A protein surface made of short side chains and exposed backbone gives a binder little to grip. This site on UPF0235 protein EKL02_04625, from Burkholderiales, mixes alanines, prolines and other nonpolar residues with a serine, a lysine and a glutamate. A binder has to cover the greasy parts without stranding the polar groups away from water.

Target sequence: MSRKEGKPATACLRLQVQVMPNAKRTGVAGMHGDALKIRLQAQPVEGKANEALVRFVADALALPKSAVAVSHGATSRRKLLEIVAPGMTTESVREALLARANAE

The starting design, a helical minibinder of 84 residues: NNYNPDADVEDFRALVRFIEAAEGEISPEDMRAMVRLNARKIRSFVRAKLGDEELIAELRRIERGGASVEAIRRFLDEIERKLQ

Structure prediction before any mutation:
């Protein structure tokens, strides 16, 4: 089994988020350290919060839900998202999401 | 509760549509990553609706990496064909 060595695999972007469940409106609430704060209308039941988070981020980036997943922190308010977003970087994704906070 | 695969099938179809629409802009690594991110859903509905362990074995091979664009596309097409 041979693979080309040394070629970087840069398919998935990783984005730290801090979830604020049970909010009146879903939206970006700024930064908490390196984590992007995201308000979710979802009840603080972890399965529902994760579903709402994935849907919000995917919609905001014009991606299908299948391009976004919670990879770590599924039962925690601090979560790591993996995002397949061709042509973007983690920084440009963060900036795009923060820009939505300013437009609210 | 019995597992209802319909939502996972619809998510799979959306995945395929996205890959097709992104032709020329999506790398083999991106395609493999999208399959990997959805592997649990794909495995679940393939088992429940198709009962096809060969497709599940192929999914594992794709997850391990190294699959060509053509192999991944053939895998996705085969699932769609069997869902019809």

Every structure and every effect on binding described here is predicted by computation, not measured. Each candidate applies one or two replacements to the best design so far and is compared with it.

## Candidate 1: L15D/A33I

Binder L15, in helix 1, rests on target S66, while A33, in helix 2, grazes target A11, C12 and V84. Replacing both is predicted to be damaging. No reliable binding arrangement emerges, so the new contacts are unknown, and neither replacement can be blamed alone.

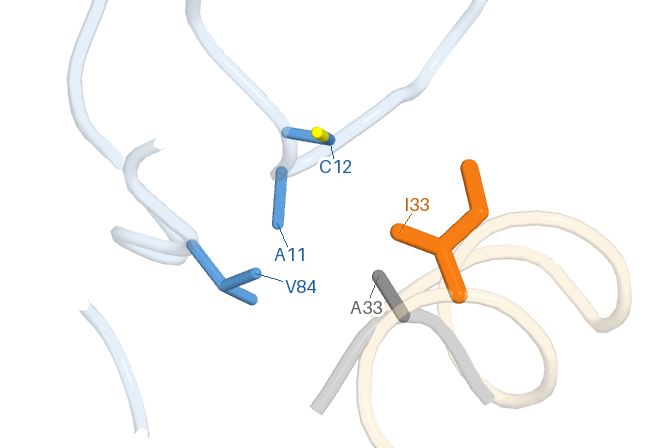
A33I beside target A11, C12 and V84, with the old side chain gray, the new one orange and target residues blue. Here and below, any dashes link polar atoms that lie close in one sampled model; the text goes by what most predictions agree on, which may be fewer bonds.

## Candidate 2: L37R

Binder L37, in helix 2, lies against target A67 and E82. Arginine here is expected to hurt. The binder cannot be placed with confidence; perhaps burying a charge costs more than nearby target E82 can repay.

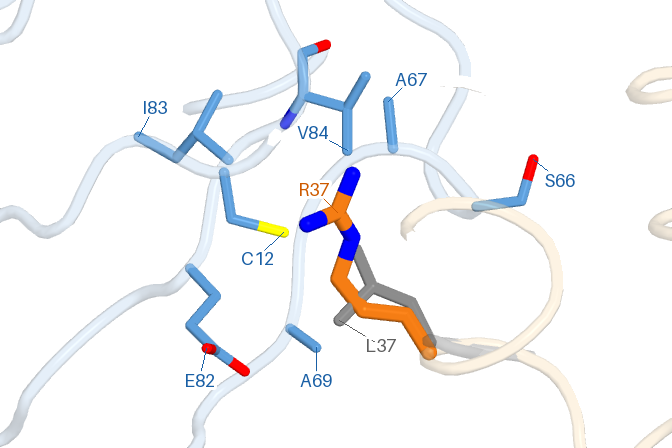
L37R laid onto the earlier design's pose, near target C12, A67, A69 and E82.

## Candidate 3: L15D/R36Y

Binder L15 touches target S66, and R36, in helix 2, forms a salt bridge with target E82. The predicted effect is negative, again with an uncertain pose. Tyrosine cannot keep a salt bridge, and L15D now appears in two setbacks, though neither isolates it.

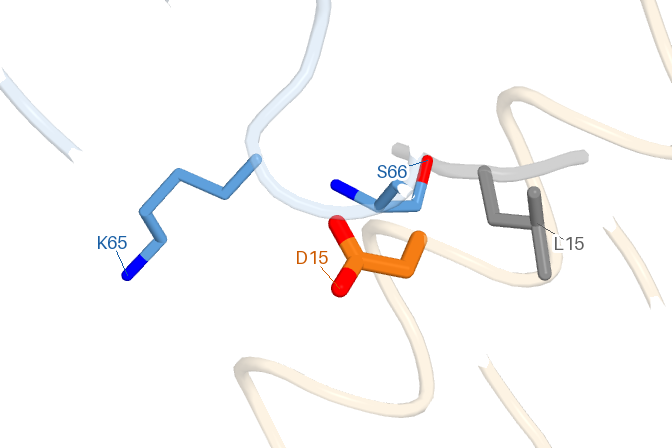
L15D beside target K65 and S66.

## Candidate 4: E29Q

Binder E29, in helix 2, leans on target A9. Removing its charge is predicted to be tolerated, with no gain, so glutamate stays. Glutamine only brushes target A9 and A11, suggesting that this edge contributes little.

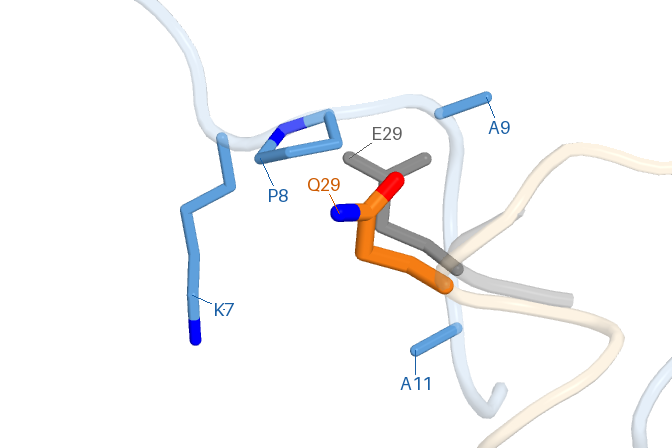
E29Q near target K7, P8, A9 and A11.

## Candidate 5: D30Y

Binder D30, in helix 2, sits against target V84. Tyrosine is predicted to be advantageous and is carried forward. It covers target A11, V84 and P86 and hydrogen bonds to the backbone of target G87. This nonpolar patch probably prefers a neutral side chain with some reach to a short, charged one.

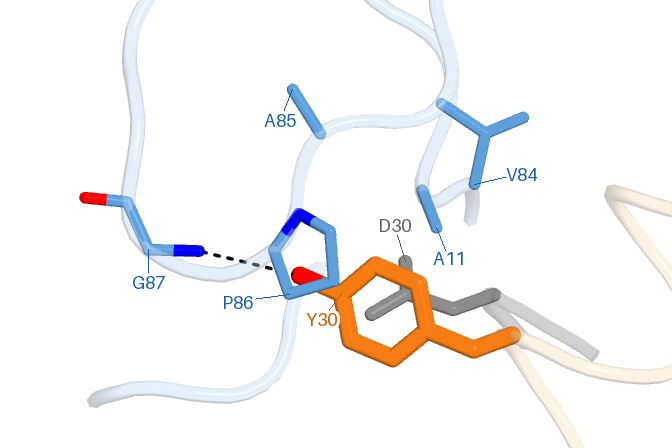
D30Y with target A11, V84, P86 and G87.

## Candidate 6: Y30D/L37S

Binder Y30 holds the contacts just described, and L37 now spans target A67, V68, A69 and E82. This candidate is a far poorer predicted binder, with no dependable pose. It undoes the previous gain, and serine probably adds to the loss by removing leucine's nonpolar bulk.

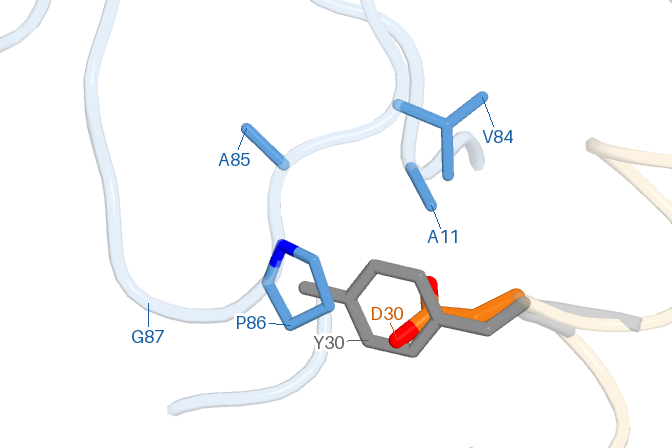
Y30D laid onto the earlier design's pose, near target A11, V84 and P86.

## Candidate 7: L15M

In the best design so far, binder L15 only skims target S66. Methionine is expected to help, and it is kept. It settles against that serine, plausibly because its longer, flexible chain reaches where branched leucine falls short.

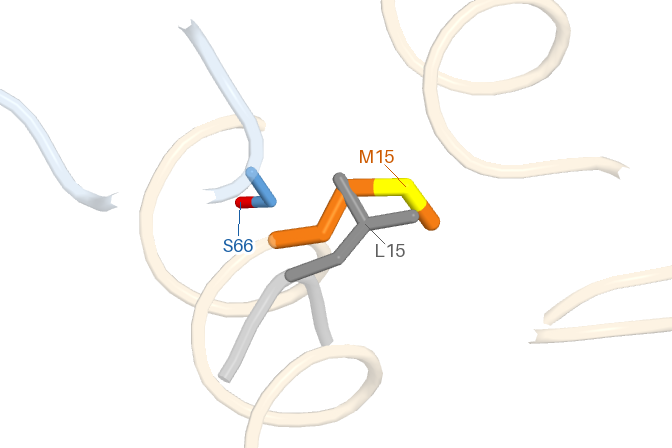
L15M next to target S66.

## Candidate 8: F18L

Binder F18, in helix 1, covers target L63 and P64. The leucine version is expected to be a much weaker binder. Leucine reaches only P64, and binder Y30 slips off target A11. The broad aromatic ring seems necessary to span this target loop.

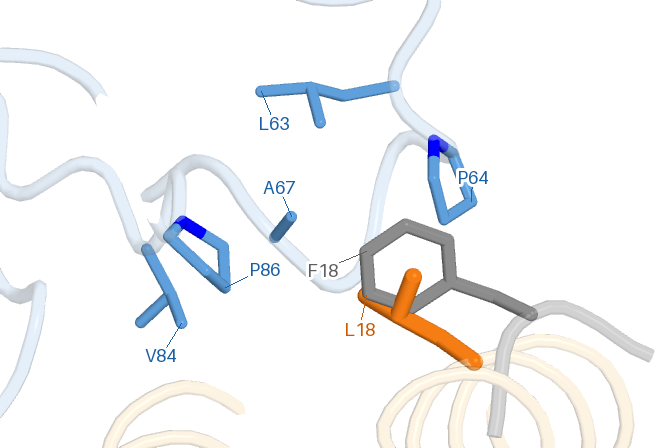
F18L among target L63, P64, A67, V84 and P86.

## Candidate 9: E25R

Binder E25 sits in a loop without lasting target contact. Reversing its charge is predicted to be neutral and is not adopted. Arginine finds no partner either; neighbouring binder I26 gains contact with target P86, to no evident benefit.

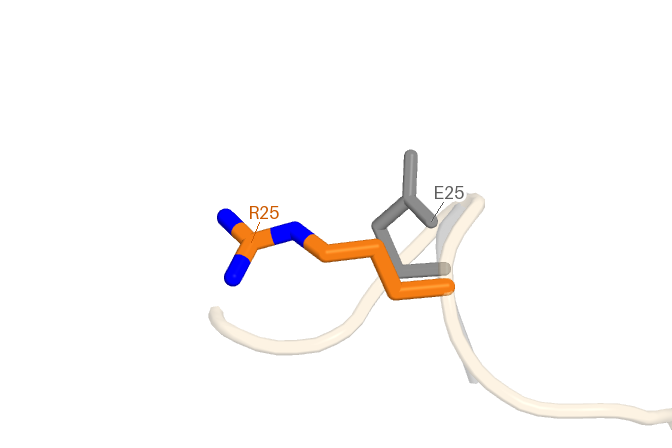
E25R, with no target residue close enough to draw.

## Candidate 10: A33I

Binder A33 lightly touches target A11, C12 and V84. Isoleucine alone is predicted to be tolerated, but no better, so alanine stays. It presses on target C12 while binder Y30 loses target A11, possibly an even trade. This points to L15D as the trouble in the first candidate, although the surrounding design has since changed.

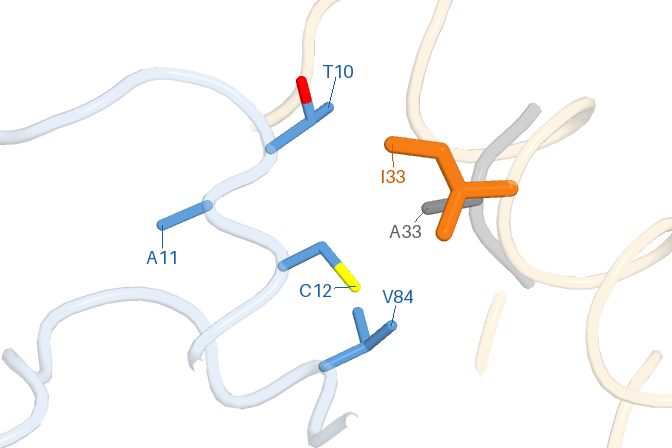
A33I beside target T10, A11, C12 and V84.

## Candidate 11: N38H

Binder N38, in helix 2, nestles against target S66 and hydrogen bonds to its backbone. The predicted effect of histidine is strongly negative. The contacts do not explain why: both interactions survive, and although binder Y30 loses target A11, that was harmless in the previous candidate. The ring may fit less comfortably than the compact amide.

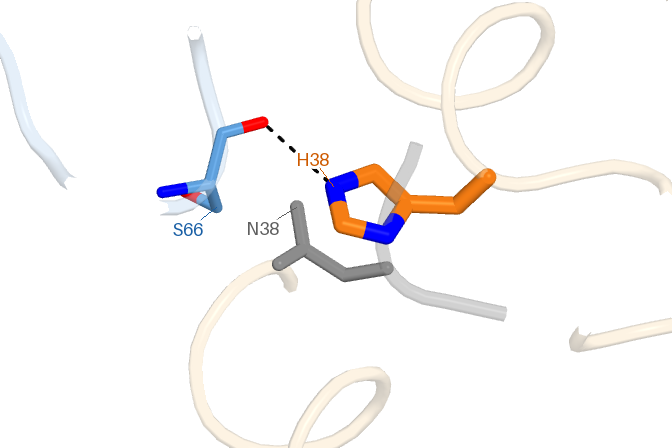
N38H next to target S66.

## Candidate 12: M15Q/E29Y

Binder M15 rests on target S66, while E29 now just grazes target A9 and A11. The pair is predicted to be severely damaging. Tyrosine lies against target A11, but glutamine hardly reaches target S66. Losing methionine's packing is a plausible cause, though the two effects cannot be separated.

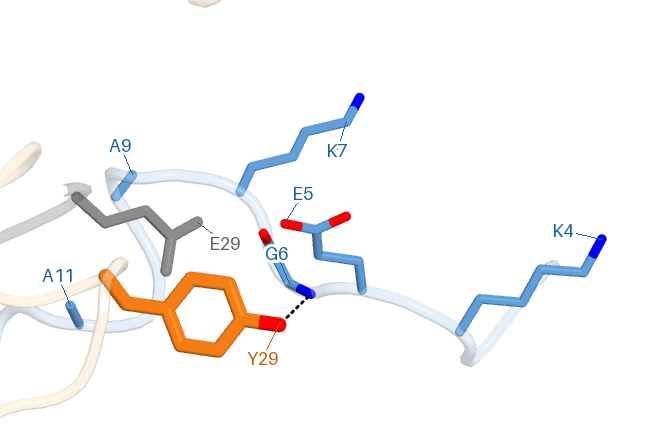
E29Y near target K4, K7, A9 and A11.

## Candidate 13: N4D/Y30Q

Binder N4, in a loop, has no stable target contact. Y30 covers target A11, V84 and P86, now hydrogen bonding to the backbone of target T10. This candidate is a far better predicted binder, and both replacements are carried forward.

Glutamine keeps the packing without that hydrogen bond, binder I26 gains target P86, and D4 remains unengaged. A slimmer neutral side chain may let the surfaces settle together, but N4D could contribute indirectly, so neither earns sole credit.

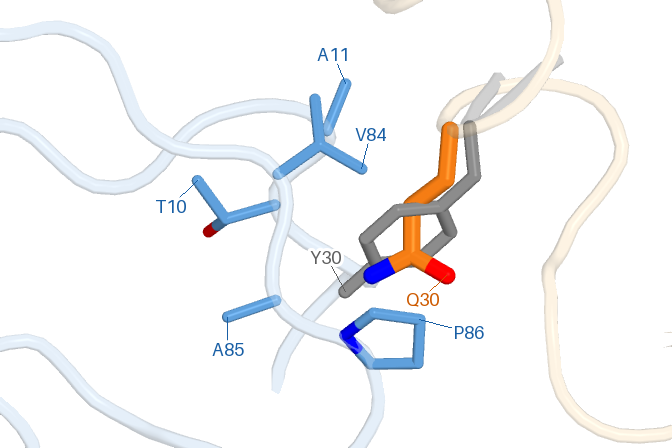
Y30Q with target T10, A11, V84 and P86.

## Candidate 14: Q30G

Binder Q30 spans target A11, V84 and P86. Removing its side chain is expected to hurt. Glycine scarcely touches A11 and V84. Binder F18 gains target A67, and target C12 passes from binder L37 to A33, apparently without making up the loss. Glycine may also loosen the helix.

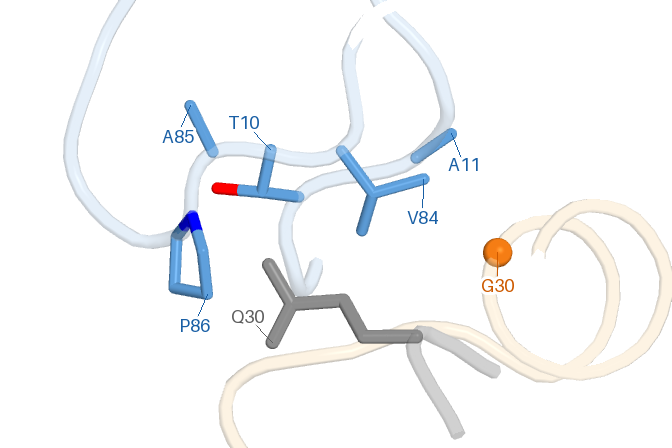
Q30G near target A11, V84 and P86.

## Candidate 15: I26V/R36H

Binder I26 reaches from its loop to target P86, and R36 pairs with target E82. The result is expected to be a weaker binder. Valine nearly loses P86, while histidine gives up the salt bridge and, along with binder R32, meets target P8. Binder Q30 and M34 also lose target A11 and S66, respectively. Either shortened side chain could be responsible.

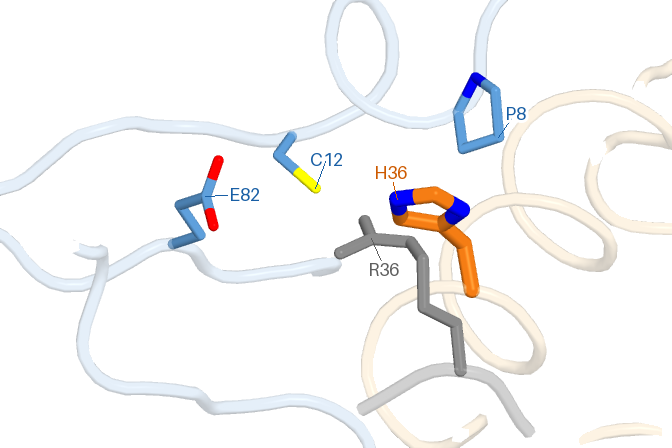
R36H with target P8, C12 and E82.

## Candidate 16: V16L/E54A

Neither binder V16, in helix 1, nor E54, in helix 3, consistently touches the target. Predicted binding is essentially unchanged, and the pair is dropped. The new residues make no lasting contact either, which probably explains the indifference.

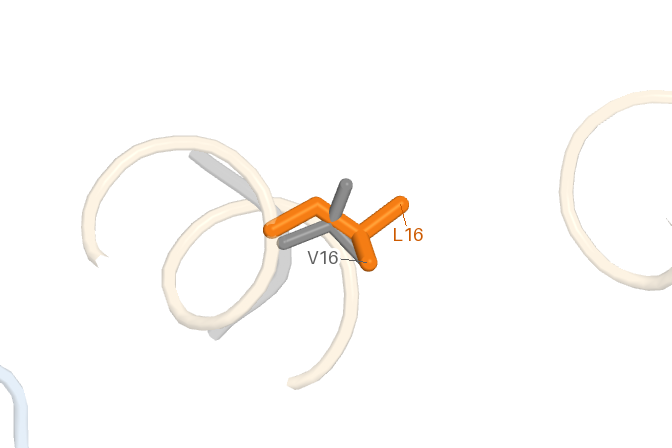
V16L, with no target residue near enough to show.

## Candidate 17: A7E/A33I

Binder A7, in helix 1, has no regular target partner, while A33 now rests on target A11. The pair is predicted to be tolerated, without improvement, and is not kept. E7 stays unengaged, and I33 covers target A11, C12 and V84. Binder E29 gains target A11, but L37 loses target C12, so the extra bulk may mostly redistribute packing.

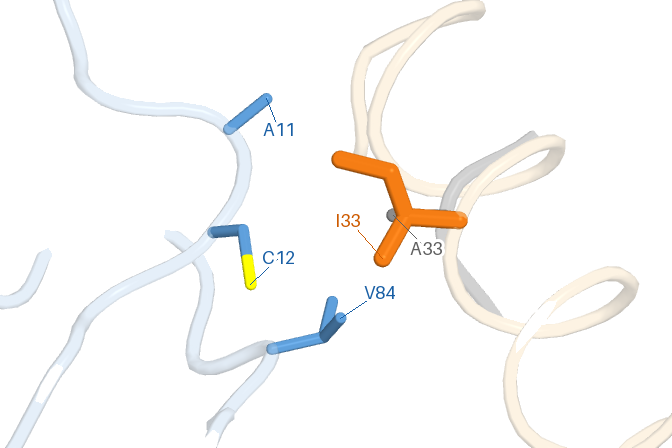
A33I against target A11, C12 and V84.

## What this target wants

The best design overall is candidate 13, which carries N4D/L15M/D30Q relative to the start. It is a far better predicted binder than the starting design, with a confidently modelled interface.

Final sequence: NNYDPDADVEDFRAMVRFIEAAEGEISPEQMRAMVRLNARKIRSFVRAKLGDEELIAELRRIERGGASVEAIRRFLDEIERKLQ

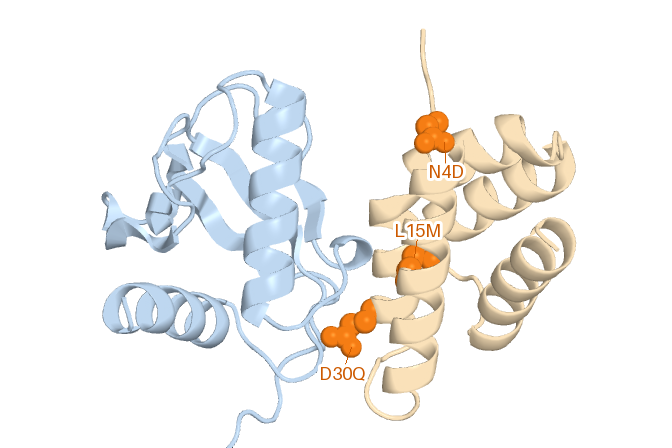
The final complex, with the target pale blue, the binder pale orange and side chains that differ from the start as orange spheres.

The predictions favor nonpolar packing supported by a few polar contacts. In binder helix 1, that means flexible methionine at 15 against target S66 and an aromatic ring at 18 over target L63, P64 and P86. In helix 2, it means leucine at 37 against target C12, A69 and E82, compact asparagine at 38 for the backbone of target S66, and a neutral side chain at 30 long enough to cover target A11, V84 and P86. Glutamine does best there, though it is only tested alongside N4D.

The modelled salt bridges from binder D11 to target K65 and from binder R36 to target E82 look worth keeping, as does the packing of binder I26 and M34. That evidence is thinner, since D11 and M34 are never replaced, and I26 and R36 never alone.

The predictions argue against aspartate or glycine at binder position 30, leucine at 18, arginine at 37 and histidine at 38, and less directly against polar residues at 15 or serine at 37. Extra bulk at 33 brings no predicted gain, even when it touches more of the target.